# A minibinder against the S4 RNA-binding domain of uS4c

The starting design is a 92-residue minibinder of strands and helices, with no well-defined position on its target, the S4 RNA-binding domain of small ribosomal subunit protein uS4c from Porphyra purpurea. All structures and binding changes here are computational predictions, not experimental observations.

Target: MRLDNTIFRLGMAPTIPAARQLVNHGHICINGKVVSICSYQCKPGELITVKPQESSKQLVESYLA

Starting design: PSYSEPYELELGKEDGNYEAAFQLKGKGFILFIMTKDEKILEEVIERTKKFFKEVKNMSEEEVKKEIMKFVKKVIEEEGDNVHIYVMHILNQ

The two are predicted to dock like this:
Amino acid sequence: MRLDNTIFRLGMAPTIPAARQLVNHGHICINGKVVSICSYQCKPGELITVKPQESSKQLVESYLA
Amino acid sequence: PSYSEPYELELGKEDGNYEAAFQLKGKGFILFIMTKDEKILEEVIERTKKFFKEVKNMSEEEVKKEIMKFVKKVIEEEGDNVHIYVMHILNQ
């Protein structure tokens, strides 16, 4: 499944465009490394995180609030 | 008294997929499980509930390792019948 679709389906963003923005702007990490490619195919055993930066965390939290 | 479970669970259905999202309370790990087979989802849900109860007192780093092992095991057993994604929202 594409990273942007995964972000949307997991509820981290309210729409596909919002999920794509999170990825494109470098707010999403895979196994601790920033991945800004929305078409990245998430693999089993990979961990999706929010970049450990306050602005990134607040943005995601605002989408989930 | 029944205390709350160590996780939040939401169920859903989309595009013929049965879906479950678990969030481990206090640590921000999310497991998202998708399958076209409702019975498989129910079985994986029960395994996931037990798993989260077993790791609830572990450190964040230990929980991360155990989650990735658990997800890999389920995927190996179920193959293409199940898709599981892991997300961690809270970076401490």

Each step modifies the baseline, the best design so far. Residues belong to the binder unless marked as the target's.

## Along strand 4

Step 1 makes Tyr85→Glu on strand 4, where the tyrosine has no reliable contacts to describe. The variant is predicted to associate slightly more readily and becomes the baseline. The binder now settles against the target, with Glu85 on target Cys42, though that contact hardly explains the gain.

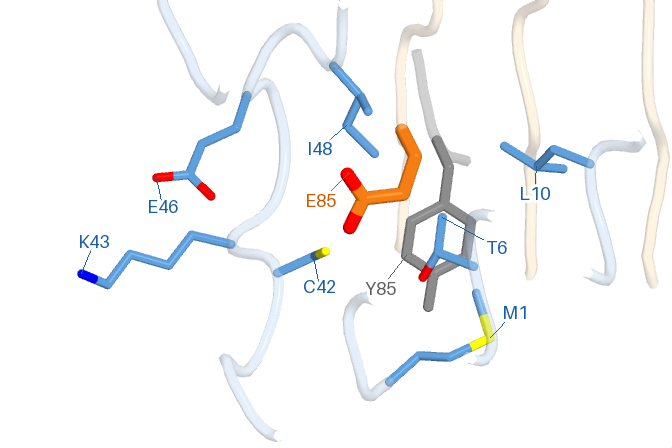
Tyr85→Glu near target Thr6, Cys42 and Lys43, with the old side chain gray, the new one orange and target residues blue. Throughout, dashed lines are the polar contacts of just the one model drawn; only those that persist from model to model count as bonds in the text.

Step 2, Met87→Lys, replaces a side chain nestled among target Thr6, Ile7, Leu10, Met12 and Ile48. Predicted binding is diminished. The pose becomes uncertain, probably because this greasy pocket cannot compensate a buried charge.

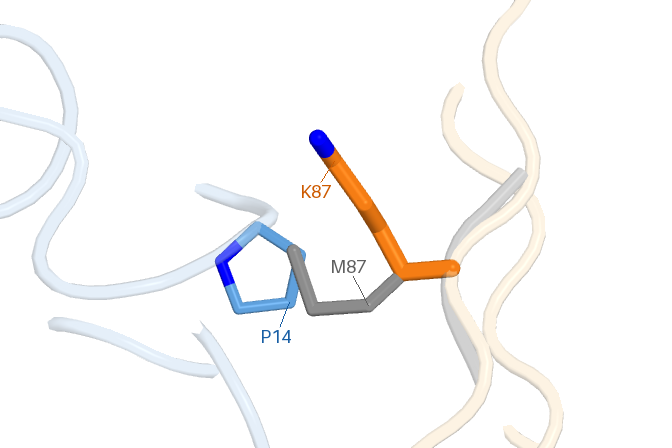
Met87→Lys near target Pro14, with the old binder laid onto the new pose.

Step 3 is Val86→Lys. The valine touches target Leu47, and its backbone hydrogen-bonds to those of target Glu46 and Ile48. What the replacement does is reduce predicted binding. No clear docking remains, suggesting that the paired strands prefer a nonpolar side chain here.

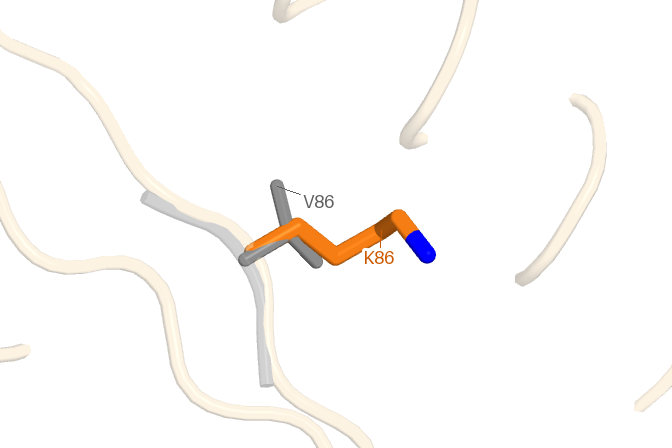
Val86→Lys, with the old binder superposed on the new pose and no target residue close enough to draw.

Step 4, Glu85→Tyr/Ile89→Phe, changes residues resting on target Cys42 and Leu64, respectively. This variant is expected to associate less readily than the baseline. Its placement is unresolved, and neither replacement can be blamed alone.

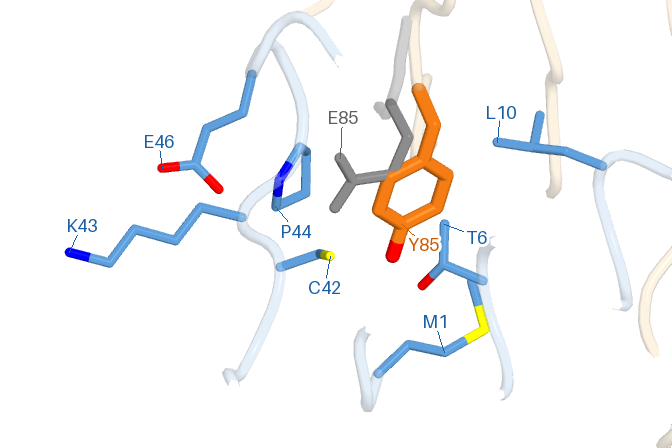
Glu85→Tyr near target Met1, Thr6 and Cys42.

## The sheet face and the target's helices

Step 5 combines Glu14→Ala/Ile30→Arg/Ile89→Phe. Glu14 on strand 1 forms a salt bridge with target Arg9, Ile30 on strand 3 grazes target Leu10, and Ile89 meets target Leu64. Modelled binding is enhanced, and all three carry forward.

Ala14 gives up the bridge, but Arg30 hydrogen-bonds to the backbone of target Leu10 and lies against target Leu10 and Met12. Phe89 reaches target Met12, Val50, Lys57, Val60, Glu61 and Leu64, while Phe32 picks up target Arg9. Fuller packing and the new hydrogen bond plausibly share the credit.

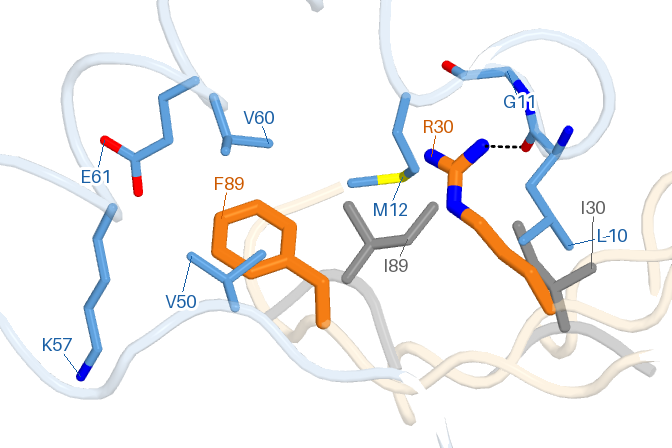
Ile89→Phe and Ile30→Arg among target Leu10, Met12, Val50 and Val60.

Step 6 makes Asp15→Gln/Glu19→Asp/Met68→Leu. Loop residue Asp15 brushes target Arg9, Glu19 on strand 2 salt-bridges to it, and Met68 on helix 2 covers target Gly45 and Leu47. The effect is to cut predicted binding sharply. The binder loses its defined seat, perhaps partly because one acid near the arginine disappears and the other shortens.

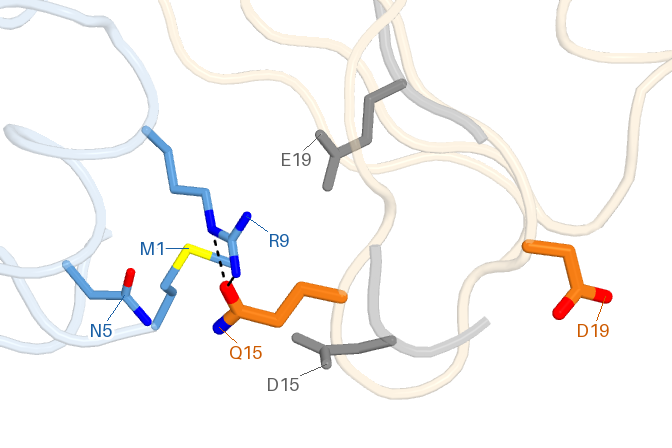
Asp15→Gln and Glu19→Asp near target Met1, Asn5 and Arg9, with the old binder overlaid on the new pose.

Step 7, Val86→Ile, enlarges a residue that touches target Leu47 and pairs with the backbone of target Ile48. The variant is predicted to associate about as readily as the baseline, which keeps valine. Both contacts persist, as seems reasonable for another β-branched hydrophobe.

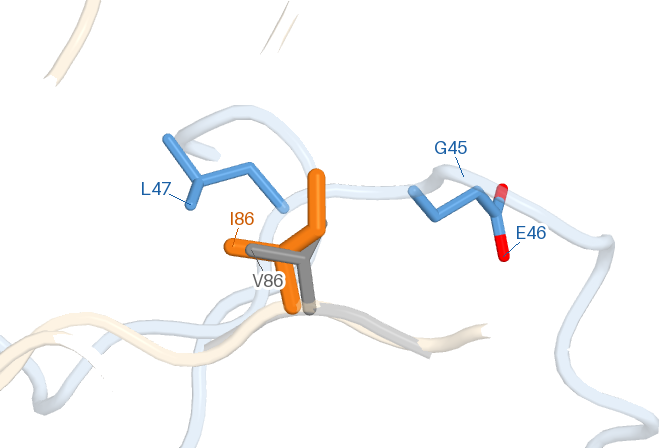
Val86→Ile beside target Gly45, Glu46 and Leu47.

Step 8 is Glu19→Tyr/Glu85→Phe/His88→Gln. Glu19 bridges to target Arg9, Glu85 touches target Thr6 and Cys42, and His88 shares a backbone hydrogen bond with target Ile48. Computed binding is diminished. No dependable pose emerges, and losing the salt bridge is one possible cause.

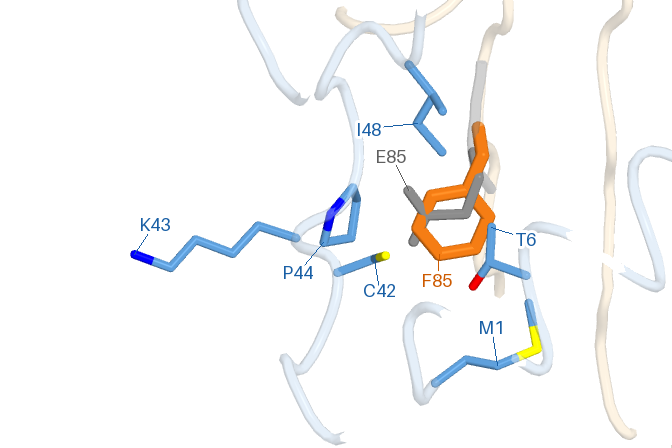
Glu85→Phe near target Met1, Thr6 and Cys42.

In step 9, Ala14→Trp/Met68→His/Phe89→Trp, the alanine skims target Arg9, the methionine covers target Gly45 and Leu47, and the phenylalanine fills the pocket around target Val60. Together, the replacements greatly reduce predicted binding. The docking is indeterminate; tryptophan may crowd the pocket, or histidine may cover the leucine poorly.

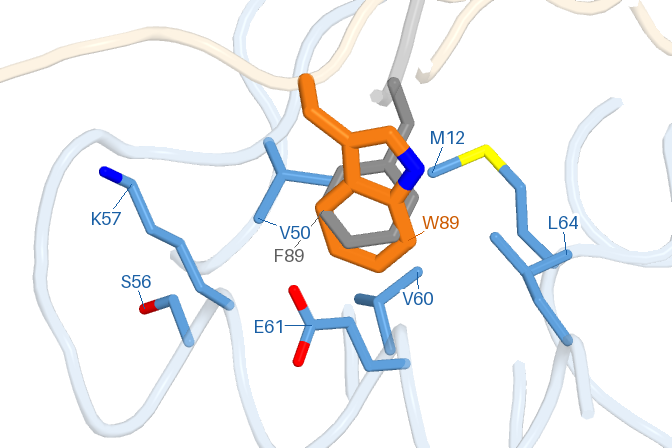
Phe89→Trp among target Met12, Val50, Val60 and Leu64.

## The paired strands and their flanks

Step 10 makes Met34→Arg/Glu85→Tyr/Val86→Ile. Met34 on strand 3 touches target Met1, Glu85 target Thr6 and Cys42, and Val86 target Leu47. The variant is predicted to associate more readily and becomes the baseline.

Those contacts survive, while Tyr85 adds target Met1 and Ile86 adds target Gly45. Broader packing may help. Since tyrosine fared slightly worse than glutamate earlier and isoleucine alone was neutral, the gain seems to involve Arg34 or the changed surroundings.

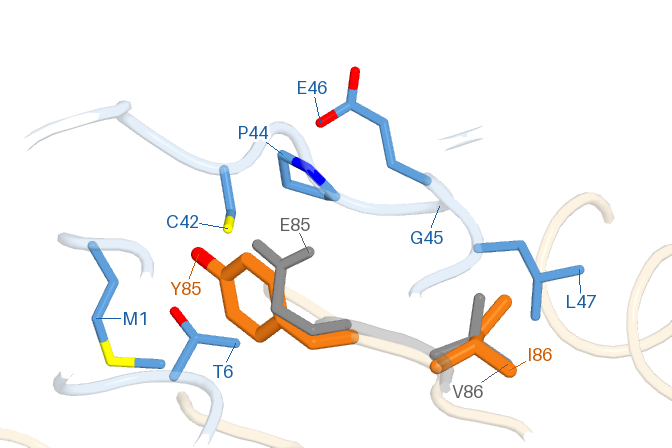
Glu85→Tyr and Val86→Ile beside target Met1, Cys42, Gly45 and Leu47.

Step 11 is Arg30→Ile/Ile86→Leu/Phe89→Trp. Arg30 bonds to the backbone of target Leu10, Ile86 rests on target Gly45 and Leu47, and Phe89 occupies its pocket. Predicted binding is severely diminished. No settled pose remains. Isoleucine cannot make arginine's hydrogen bond, and tryptophan may again be too bulky.

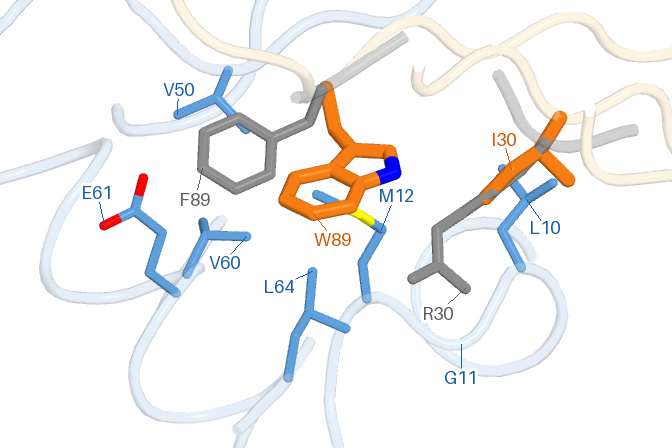
Phe89→Trp and Arg30→Ile near target Leu10, Met12 and Val60.

Step 12, Met68→Thr/His88→Asn, alters the methionine on target Leu47 and the histidine paired with target Ile48. What this does is weaken modelled binding drastically. The binder's position becomes unclear, possibly because threonine lacks reach and asparagine is a poor strand former.

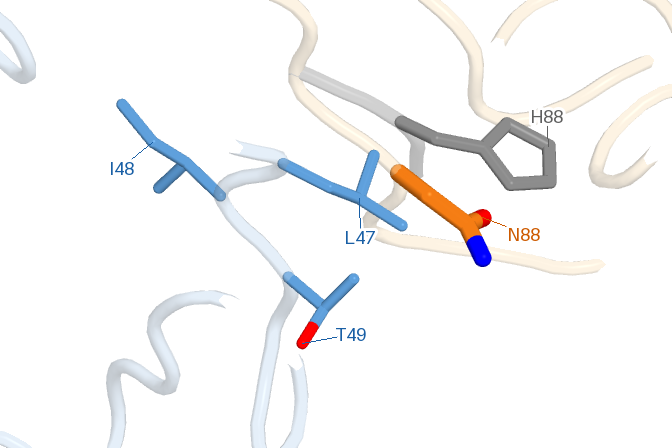
His88→Asn beside target Leu47, Ile48 and Thr49.

Step 13, Tyr85→Val/Ile86→Arg, replaces the ring on target Met1, Thr6 and Cys42 and its neighbour on target Gly45 and Leu47. The variant is expected to associate less readily. Arg86 keeps the strand pairing and hydrogen-bonds to the backbone of target Gly45, but Val85 touches only target Thr6 and Ile48. New polar contacts apparently fail to repay the lost packing.

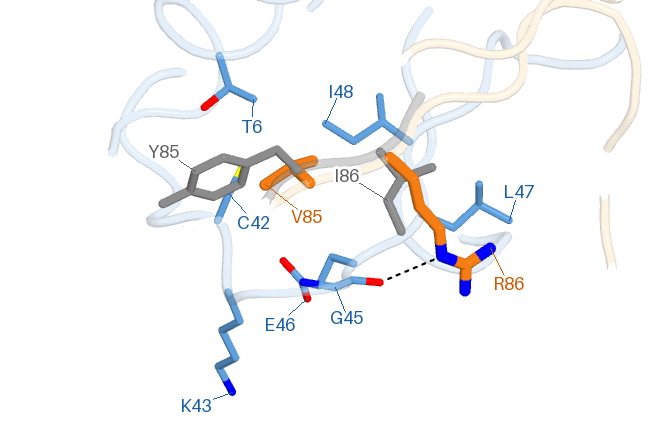
Tyr85→Val and Ile86→Arg near target Thr6, Gly45, Leu47 and Ile48.

Step 14 makes Arg30→Ile/His83→Gln/Ile86→Val. Arg30 engages target Leu10 and Met12, His83 on strand 4 touches target Pro44, and Ile86 covers target Gly45 and Leu47. Computed binding is greatly diminished.

Gln83 retains the proline contact, but Ile30 loses the hydrogen bond and target Met12, Val86 loses target Gly45, and Phe89 slips off target Val50 and Lys57. Removing Arg30 is the leading suspect, since valine and isoleucine were interchangeable at 86 earlier.

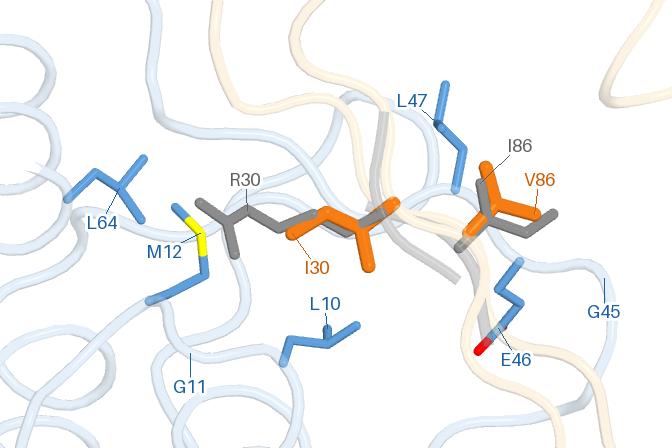
Ile86→Val and Arg30→Ile near target Leu10, Met12, Gly45 and Leu47.

## Around target Arg9 and the hydrophobic patches

Step 15 is Glu19→Asp/Met68→Lys/Gln92→Ala. Glu19 bridges to target Arg9, Met68 touches target Leu47, and terminal Gln92 has no lasting partner. Basically, this leaves predicted binding as it was, and the baseline stands. Asp19 drops the bridge, which thus appears dispensable here, while Lys68 still meets the leucine, presumably through its long aliphatic stem.

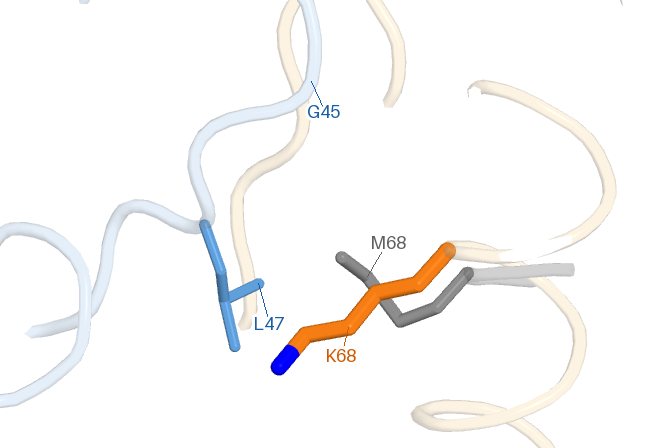
Met68→Lys beside target Gly45 and Leu47.

Step 16 makes Phe32→Leu/Val44→Ile/Phe89→Ile. Phe32 on strand 3 spans target Met1, Arg9 and Leu10, Val44 on helix 1 makes no persistent target contact, and Phe89 fills its pocket. The variant is predicted to associate less readily. Leu32 loses target Met1 and Ile89 keeps only target Leu64, suggesting that the smaller side chains underfill these sites.

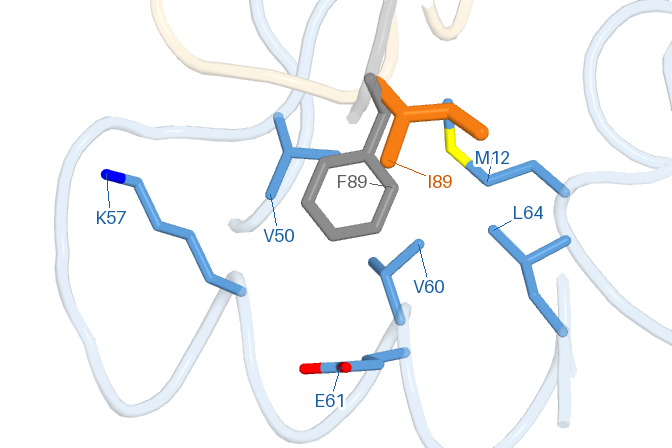
Phe89→Ile among target Met12, Val50, Val60 and Leu64.

Step 17, Ala21→Leu/His83→Gln, changes a strand 2 alanine that scarcely reaches target Arg9 and the histidine on target Pro44. Predicted binding is enhanced, and both replacements are kept. Leu21 now lies against target Leu10 while Gln83 simply retains the proline, so added hydrophobic packing is the likelier cause, though neither is tested alone.

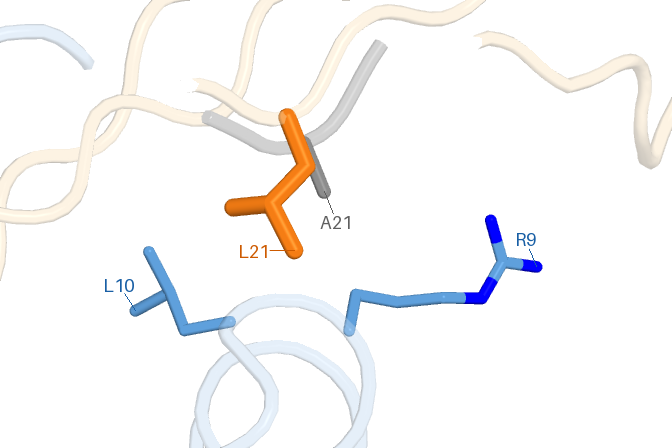
Ala21→Leu beside target Arg9 and Leu10.

## The whole interface

The best design comes from step 17 and carries Glu14→Ala/Ala21→Leu/Ile30→Arg/Met34→Arg/His83→Gln/Val86→Ile/Ile89→Phe, with position 85 back at tyrosine. It is predicted to bind far better than the start, although confidence in its modelled interface is only moderate.

Final design: PSYSEPYELELGKADGNYEALFQLKGKGFRLFIRTKDEKILEEVIERTKKFFKEVKNMSEEEVKKEIMKFVKKVIEEEGDNVQIYIMHFLNQ

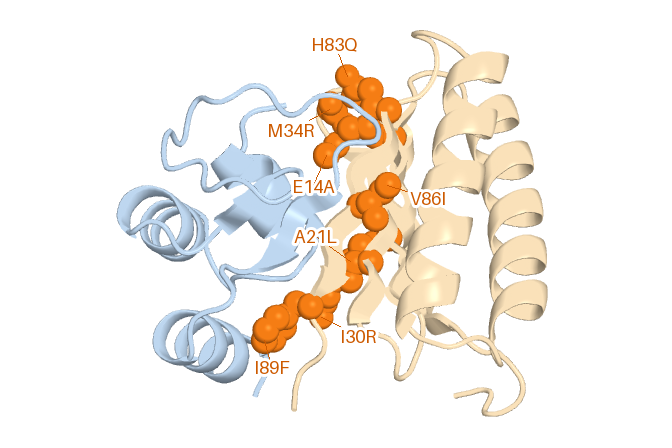
The final complex, with the target pale blue, the binder pale orange and side chains that differ from the start as orange spheres.

The predictions favor a binder that extends the target's sheet, with the backbones of residues 84, 86 and 88 bonded to target Gly45 and Ile48. Along this strand they favor methionine at 87 in the hydrophobic pocket, phenylalanine at 89 against target Val50 and the nearby helix, and isoleucine or valine at 86. The preference at 85 depends on context, with tyrosine suiting the final surroundings.

Across the sheet, the favored arrangement has Arg30 bonding to the backbone of target Leu10 and Gly11, with Leu21 and Phe32 covering that leucine. A long, flexible side chain at 68 appears to suit target Leu47. Asp15 and Glu19 complement target Arg9, although the Glu19 bridge seems optional.

The predictions disfavor lysine at 86 or 87. Less certainly, because these came with other replacements, they also argue against removing Arg30, putting tryptophan at 89, shrinking the rings at 32 and 89, and swapping His88 for asparagine or glutamine.